Client: The target is an FHA domain-containing protein from Variovorax: MPQLILMDARGQVRQIPIALPSVSLGRSPSSDVVLDSKRASRAHAVIEVDGPKVFIIDMHSLNGTLVNGELIDRHQLAHGDSIEIGTVELRYVAQDQVLSEDEAMRLLTAPTLDTSAPGWDDWDYETERADVRGSLLQRSH

The starting nanobody, numbered sequentially along its chain, is: QVQLQESGGGLVQPGGSLRLSCAASGSISNFFMSGWYRQPPGKQREWVATIMRSGITDYADSVKGRFAISRDNAKNTVYLQMNDLKPEDTAVYYCNAYYEGQQSWGQGTQVTVSS

Predicted structure:
């Protein structure tokens, strides 16, 4: 089950499973995910699930929705995508992944990387750094 | 590990101003977010202000309109401009930052607002 991991301006972290086909995000108390940010619109964005695909859709918000630093109208989410709404930072975690609190914090606070190649999974396998050097850190099983 | 060091605290009269600085040992442009907390005498630490990586800021209601957080990436320093200081602003002020799954704190600087 995919998840959202979010941190507000006070450093409070929440992990929220995406259990519904449509999940509203906004400042309104009636939103499925209530955002504690005055810069968020009351009905800011919606996450829609379409089989294995998950999309985030900006609902014509005042300040916009950023994914990986870029404004979007509609964007298909990939694992690790960074979403910014007002002063709330969110990370998308793809289905079948379980994160510890430490892993969630690391994902949230990691620098945003340019992943211009959609085939980064090939990269990520051999590599993260297919670079042999990168792989030595993972010698511990 | 990023090290943080506050400075600029002191004794000031009500209505006065102070500017706190938080110098970082590494580049602050990669901080996910950074901010200021304070601990009043005999009370728990409380949030004051945050500046996000994007530059967006937020404040506790008690300081909104009087305090301003900012940063200078070239100097690796985060600032808190405190104006119209009140006795209830008396506290030890701590800066913090989030970077690479870590939360770092400074050692604190004392601000005392007293006649």
């Amino acid at each position: 089950m995919p998840q959202l991991i979010l941190m507000d301006a006070r450093g409070q972290v929440r992990q929220i499973p995406i259990a519904l086909p449509s999940v509203s995000l906004g400042r309104s108390p009636s939103s499925d995910v209530v955002l504690d940010s005055k810069r968020a619109s009351r009905a800011h964005a919606v996450i829609e699930v379409d089989g294995p695909k998950v999309f985030i859709i900006d609902m014509h918000s005042l300040n916009g929705t950023l994914v990986n630093g870029e404004l979007i109208d509609r964007h298909q989410l990939a694992h690790g995508d960074s979403i910014e709404i007002g002063t709330v930072e969110l990370r998308y975690v793809a289905q079948d992944q379980v994160l510890s609190e430490d892993e969630a914090m690391r994902l949230l606070t990691a620098p945003t990387l340019d992943t211009s190649a959609p085939g980064w999974d090939d990269w990520d396998y051999e590599t993260e750094r297919a670079d042999v050097r990168g792989s030595l850190l993972q010698r511990s099983h | 590990q990023v090290q943080l060091q506050e400075s600029g605290g002191g004794l000031v009269q009500p209505g006065g101003s102070l500017r706190l600085s938080c110098a970082a040992s590494g580049s602050i442009s990669n901080f996910f977010m950074s901010g200021w907390y304070r601990q009043p005498p005999g009370k728990q630490r409380e949030w004051v202000a945050t500046i996000m990586r994007s530059g967006i800021t937020d404040y506790a209601d008690s300081v909104k309109g009087r305090f301003a957080i900012s940063r200078d990436n070239a100097k690796n320093t985060v600032y808190l401009q405190m104006n119209d200081l009140k006795p209830e602003d008396t506290a030890v002020y701590y800066c913090n930052a989030y970077y690479e799954g870590q939360q770092s704190w400074g050692q604190g600087t004392q601000v005392t607002v007293s006649s």

Consultant: Every structure, gain, loss and neutral effect here is computed rather than measured.

Client: What does D58P do? The binder's Asp58, in CDR2, rests against target Ala9.

Consultant: It is predicted to weaken binding greatly, leaving no reliable pose. The local structure may depend on aspartate, and proline also restricts the backbone.

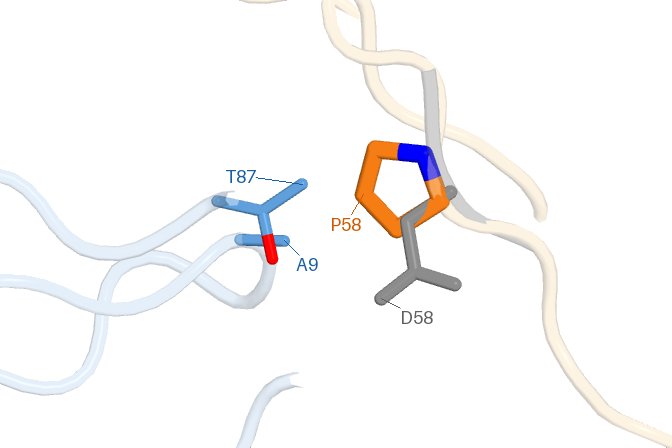
D58P near target Ala9 and Thr87, with the old side chain gray, the new one orange and target residues blue. In every panel, a dashed line is a polar contact in that particular model; a bond that most other predictions lack is treated as absent in the text.

Client: And E100I/G101D in CDR3? Glu100 grazes target Thr109 and Pro111, while Gly101's backbone hydrogen-bonds to Thr109.

Consultant: The pair is computed to be favorable and becomes the parent sequence. In a shifted pose, Ile100 contacts Pro111 and forms backbone-to-backbone hydrogen bonds with target Thr109 and Ala110, while Asp101 pairs similarly with Thr109. CDR2 also gains contacts with target Arg39, Asn63 and Glu84. Backbone pairing may help, but neither change can be credited alone.

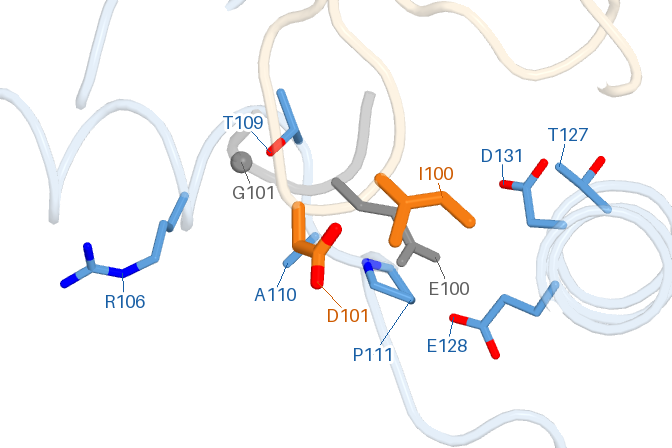
E100I/G101D near target Thr109, Ala110 and Pro111.

Client: What about R53Q/Y98F? Arg53 in CDR2 brushes target Glu84, and Tyr98 in CDR3 lies against target Met7, Met105 and Thr109.

Consultant: This mutant is predicted to weaken binding sharply and cannot be placed with confidence. Losing a positive charge near Glu84 could matter, but the effect of removing the tyrosine hydroxyl cannot be separated from it.

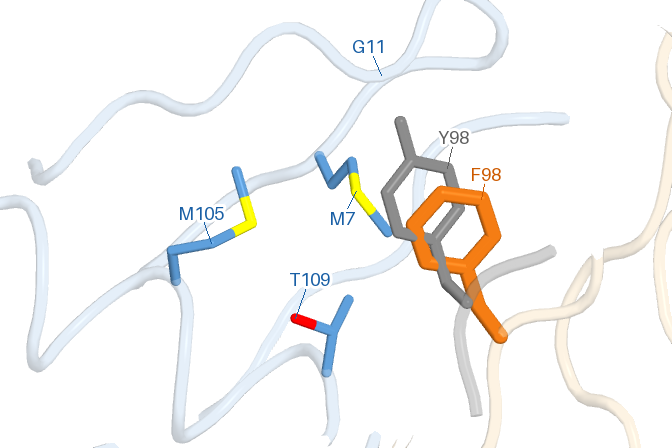
Y98F near target Met7, Met105 and Thr109.

Client: How about F32T/S54V? Phe32 in CDR1 contacts target Glu89, Leu108 and Thr109, and Ser54 in CDR2 hydrogen-bonds to target Glu84.

Consultant: They are computed to be strongly unfavorable, with no dependable pose. Threonine covers less surface than an aromatic ring, and valine lacks serine's hydroxyl. Either loss could be responsible.

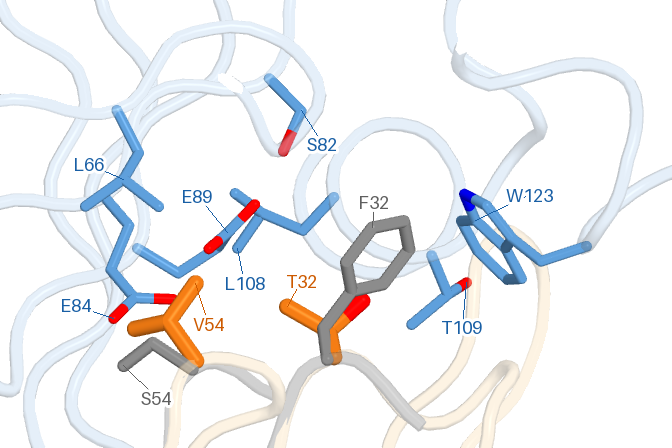
F32T/S54V near target Glu84, Glu89, Leu108 and Thr109.

Client: And F32Q/M52R? Phe32 has those same neighbors, and Met52 in CDR2 sits against target Glu84, Thr87 and Val88.

Consultant: Binding is predicted to weaken greatly, and the placement becomes uncertain. Both changes put polar groups where nonpolar side chains lay, plausibly spoiling the packing, though their shares are unknown.

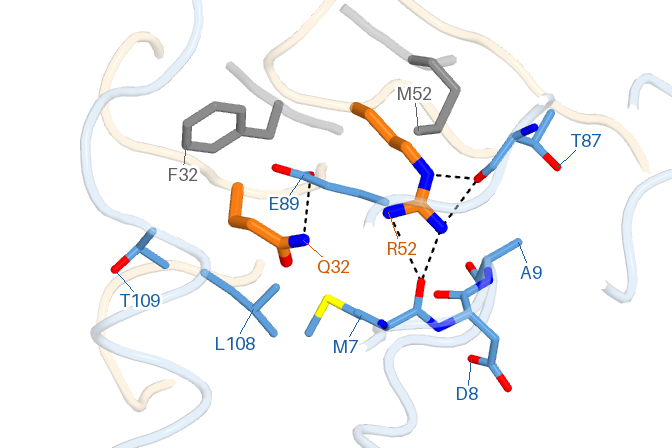
F32Q/M52R near target Thr87, Glu89, Leu108 and Thr109.

Client: What happens with G26K? Gly26, in CDR1, has no consistent contact with the target.

Consultant: It is computed to be unfavorable. Lysine finds no lasting partner either, but the pose moves, and CDR2 trades its Met52–Glu84, Ile56–Asn63 and Thr57–Arg39 contacts with the target for others. Glycine may permit a loop shape that lysine disfavors.

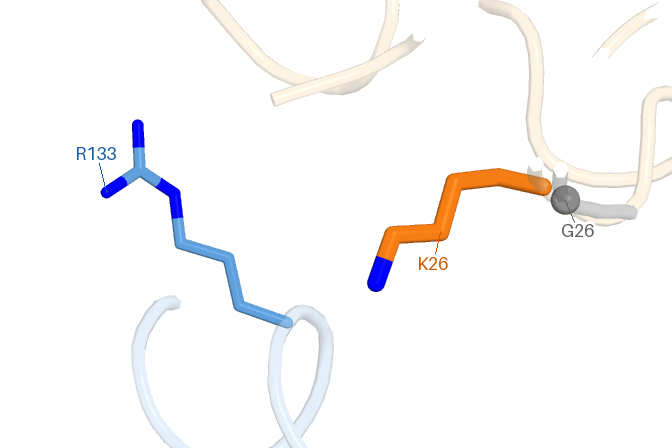
G26K near target Arg133.

Client: What about I56L? Ile56, in CDR2, nestles against target Arg39, Asn63 and Gly86.

Consultant: It is predicted to strengthen binding greatly and joins the parent sequence. Leucine keeps the same neighbors, while the pose shifts and CDR3 loses some contacts, including Ile100's with target Thr109 and Pro111. The contacts alone don't explain the gain. Leucine branches farther from the backbone, which may fit this spot better.

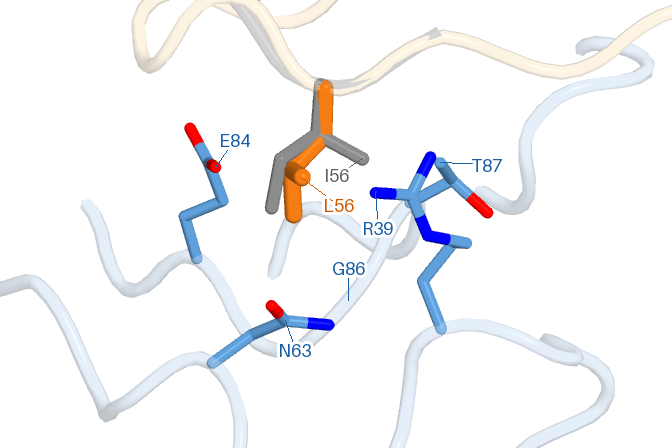
I56L near target Arg39, Asn63 and Gly86.

Client: And T50V/Y98D? Thr50 in CDR2 touches target Ala9 and hydrogen-bonds to its backbone, while Tyr98 now leans on target Met7.

Consultant: Together they are computed to be highly unfavorable, and no trustworthy pose emerges. Valine keeps threonine's shape but cannot make its side-chain hydrogen bond, and aspartate brings a charge beside nonpolar Met7. Either could be costly.

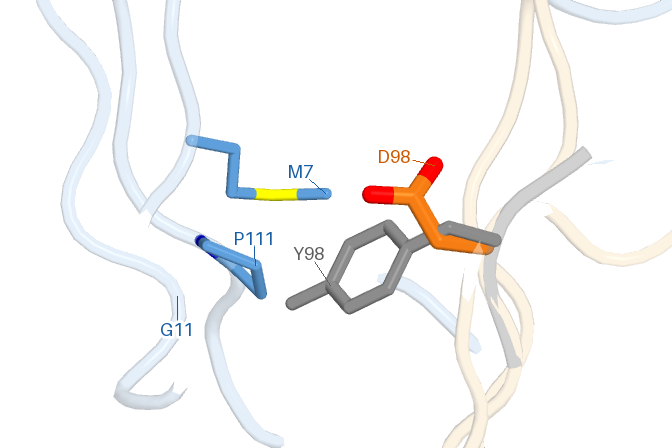
Y98D near target Met7, Gly11 and Pro111.

Client: How does I100Y fare? In the current parent sequence, Ile100 contacts target Val132.

Consultant: It is predicted to weaken binding substantially. Tyrosine meets target Pro111 instead, and CDR3 gains contacts with target Met105 and Thr109. Meanwhile, Met52 loses its contact with target Glu84, and Ser54 loses its backbone bond to Glu84 and its contact with target Leu66. Accommodating the ring may pull CDR2 out of position.

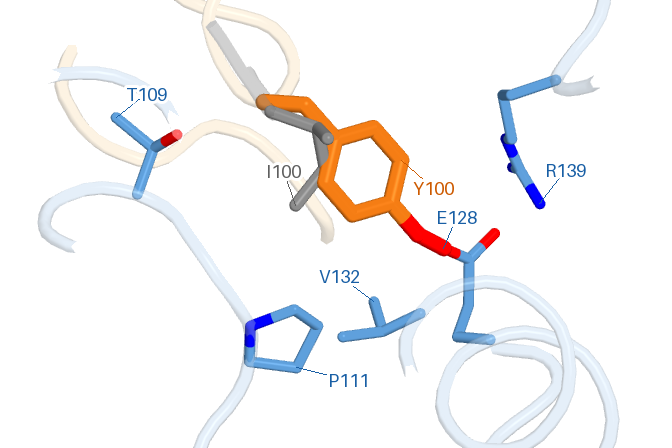
I100Y near target Thr109, Pro111 and Val132.

Client: What about N30S/Y98N? Asn30 in CDR1 makes no sustained target contact, and Tyr98 still rests on target Met7.

Consultant: This mutant is computed to be favorable and becomes the parent sequence. The pose shifts, Ser30 stays clear of the target, and Asn98 keeps the Met7 contact. An aromatic ring seems dispensable at 98, but the contacts reveal neither why the pair helps nor which change matters.

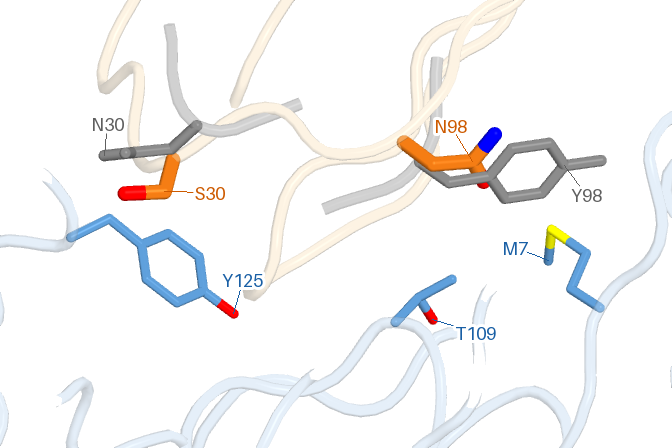
N30S/Y98N near target Met7, Thr109 and Tyr125.

Client: And M33Y? Met33, in CDR1, lies against target Met7.

Consultant: The change is predicted to weaken binding severely, with no convincing pose. Flexible methionine can adapt to a tight space, where a rigid, broader ring probably cannot.

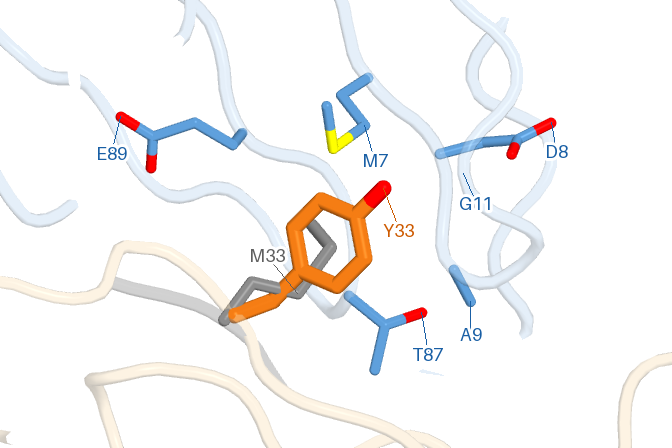
M33Y near target Met7, Ala9 and Glu89.

Client: What does L56I do? Leu56 touches target Arg39, Asn63 and Gly86.

Consultant: The reversal is computed to be unfavorable. Isoleucine reaches the same residues in a shifted pose. This agrees with the earlier comparison and suggests that shape matters here, since the two side chains are isomers.

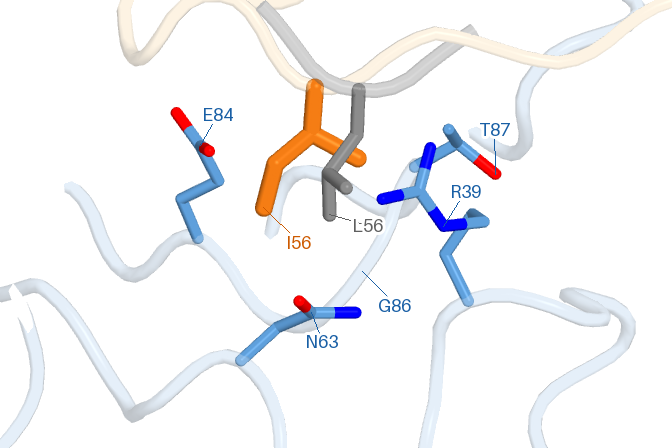
L56I near target Arg39, Asn63 and Gly86.

Client: How about Y99V? Tyr99, in CDR3, has no persistent partner on the target.

Consultant: It is predicted to weaken binding. The pose moves and valine just skims target Thr109. The contacts offer no clear reason, although tyrosine might support the loop's own shape.

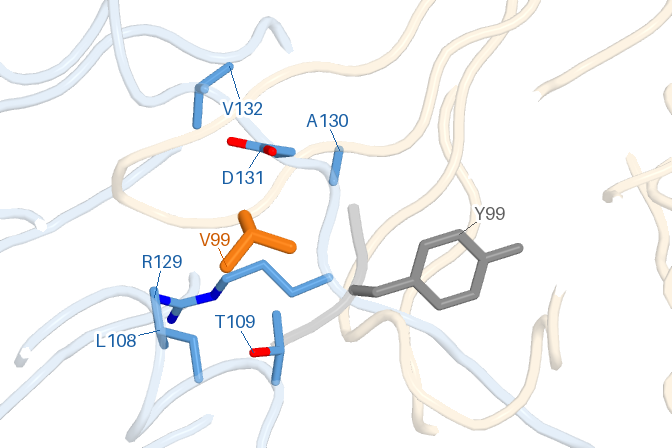
Y99V near target Leu108, Thr109 and Val132.

Client: And S54K? Ser54 touches target Leu66 and hydrogen-bonds to target Glu84 through both backbone and side chain.

Consultant: It is computed to be very unfavorable, leaving the pose unresolved. Lysine could in principle pair with glutamate, but this site probably needs a short side chain whose hydroxyl bonds at close range.

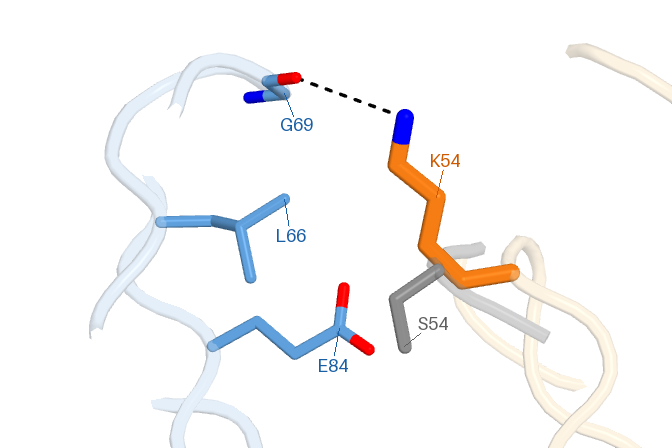
S54K near target Leu66, Gly69 and Glu84.

Client: What about D58Q? Asp58 now makes only glancing contact with target Ala9 and Thr87.

Consultant: Binding is predicted to weaken greatly, again without a credible pose. Such light contacts don't explain that. Since proline fares similarly, aspartate's charge or compact shape may help organize this part of the binder.

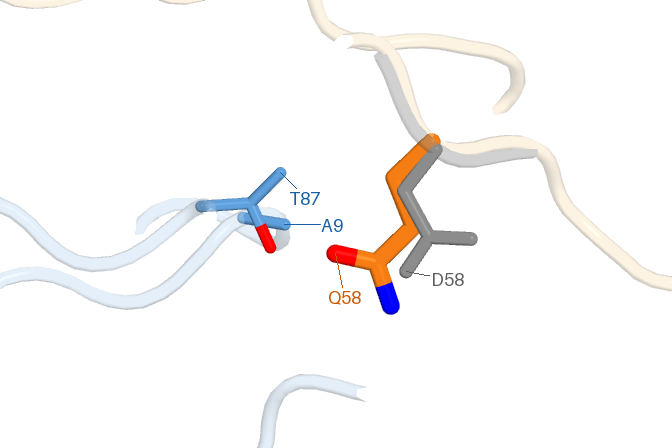
D58Q near target Ala9 and Thr87.

Client: And M33W/S54H? Met33 contacts target Met7, while Ser54 meets target Leu66 and bonds to target Glu84.

Consultant: The combination is computed to be strongly unfavorable and has no well-defined pose. Both changes add bulky rings where larger residues were already disfavored singly, so crowding at either site is plausible.

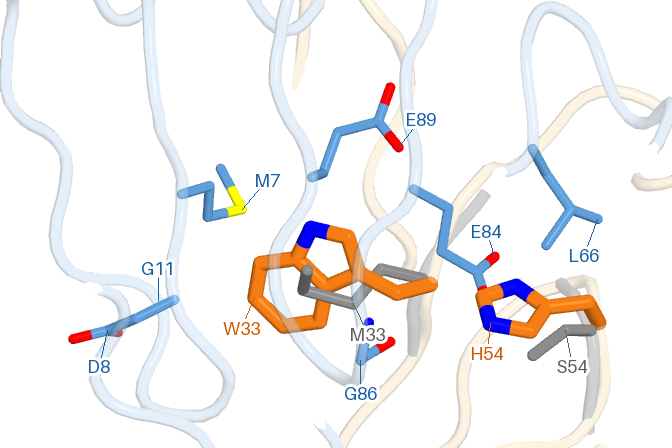
M33W/S54H near target Met7, Leu66 and Glu84.

Client: Which design comes out best overall?

Consultant: The one carrying N30S/I56L/Y98N/E100I/G101D, which has a confidently modelled interface and is predicted to bind far more strongly than the start: QVQLQESGGGLVQPGGSLRLSCAASGSISSFFMSGWYRQPPGKQREWVATIMRSGLTDYADSVKGRFAISRDNAKNTVYLQMNDLKPEDTAVYYCNANYIDQQSWGQGTQVTVSS

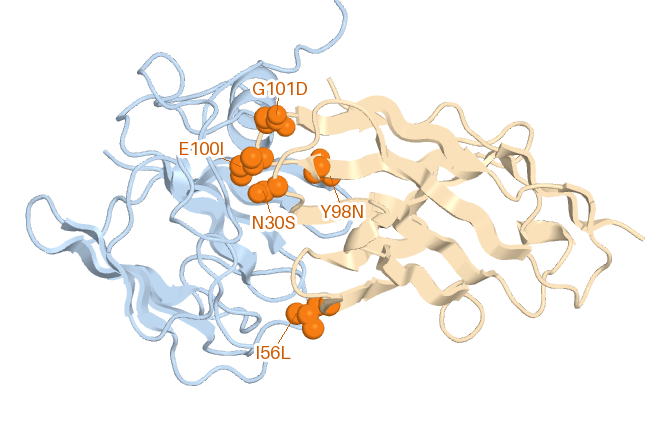
The whole final complex, with the target pale blue, the binder pale orange and side chains that differ from the start as orange spheres.

Client: So what does this target want from a binder?

Consultant: The predictions favor a closely fitted CDR2. That means leucine at 56 against target Arg39, Asn63 and Gly86, a small hydroxyl side chain at 54 for target Glu84, and nonpolar Met52 over target Glu84, Thr87 and Val88. In the final model, Thr57's backbone also bonds to target Arg39, and Arg53 forms a salt bridge with target Glu126.

Nearby, the target backbone at Ala9 and Arg10 takes hydrogen bonds from the binder's Thr50 and framework Tyr37 and Trp47. Target Met7 is met by flexible Met33 and neutral Asn98, and target Glu89 by aromatic Phe32. The case for keeping Phe32, Thr50, Met52 and Arg53 is less certain, because they change only in pairs.

The predictions disfavor rings at 33, bulk at 54, isoleucine at 56 and tyrosine at 100. They also favor keeping Gly26, Asp58 and Tyr99, even though these make little direct contact with the target.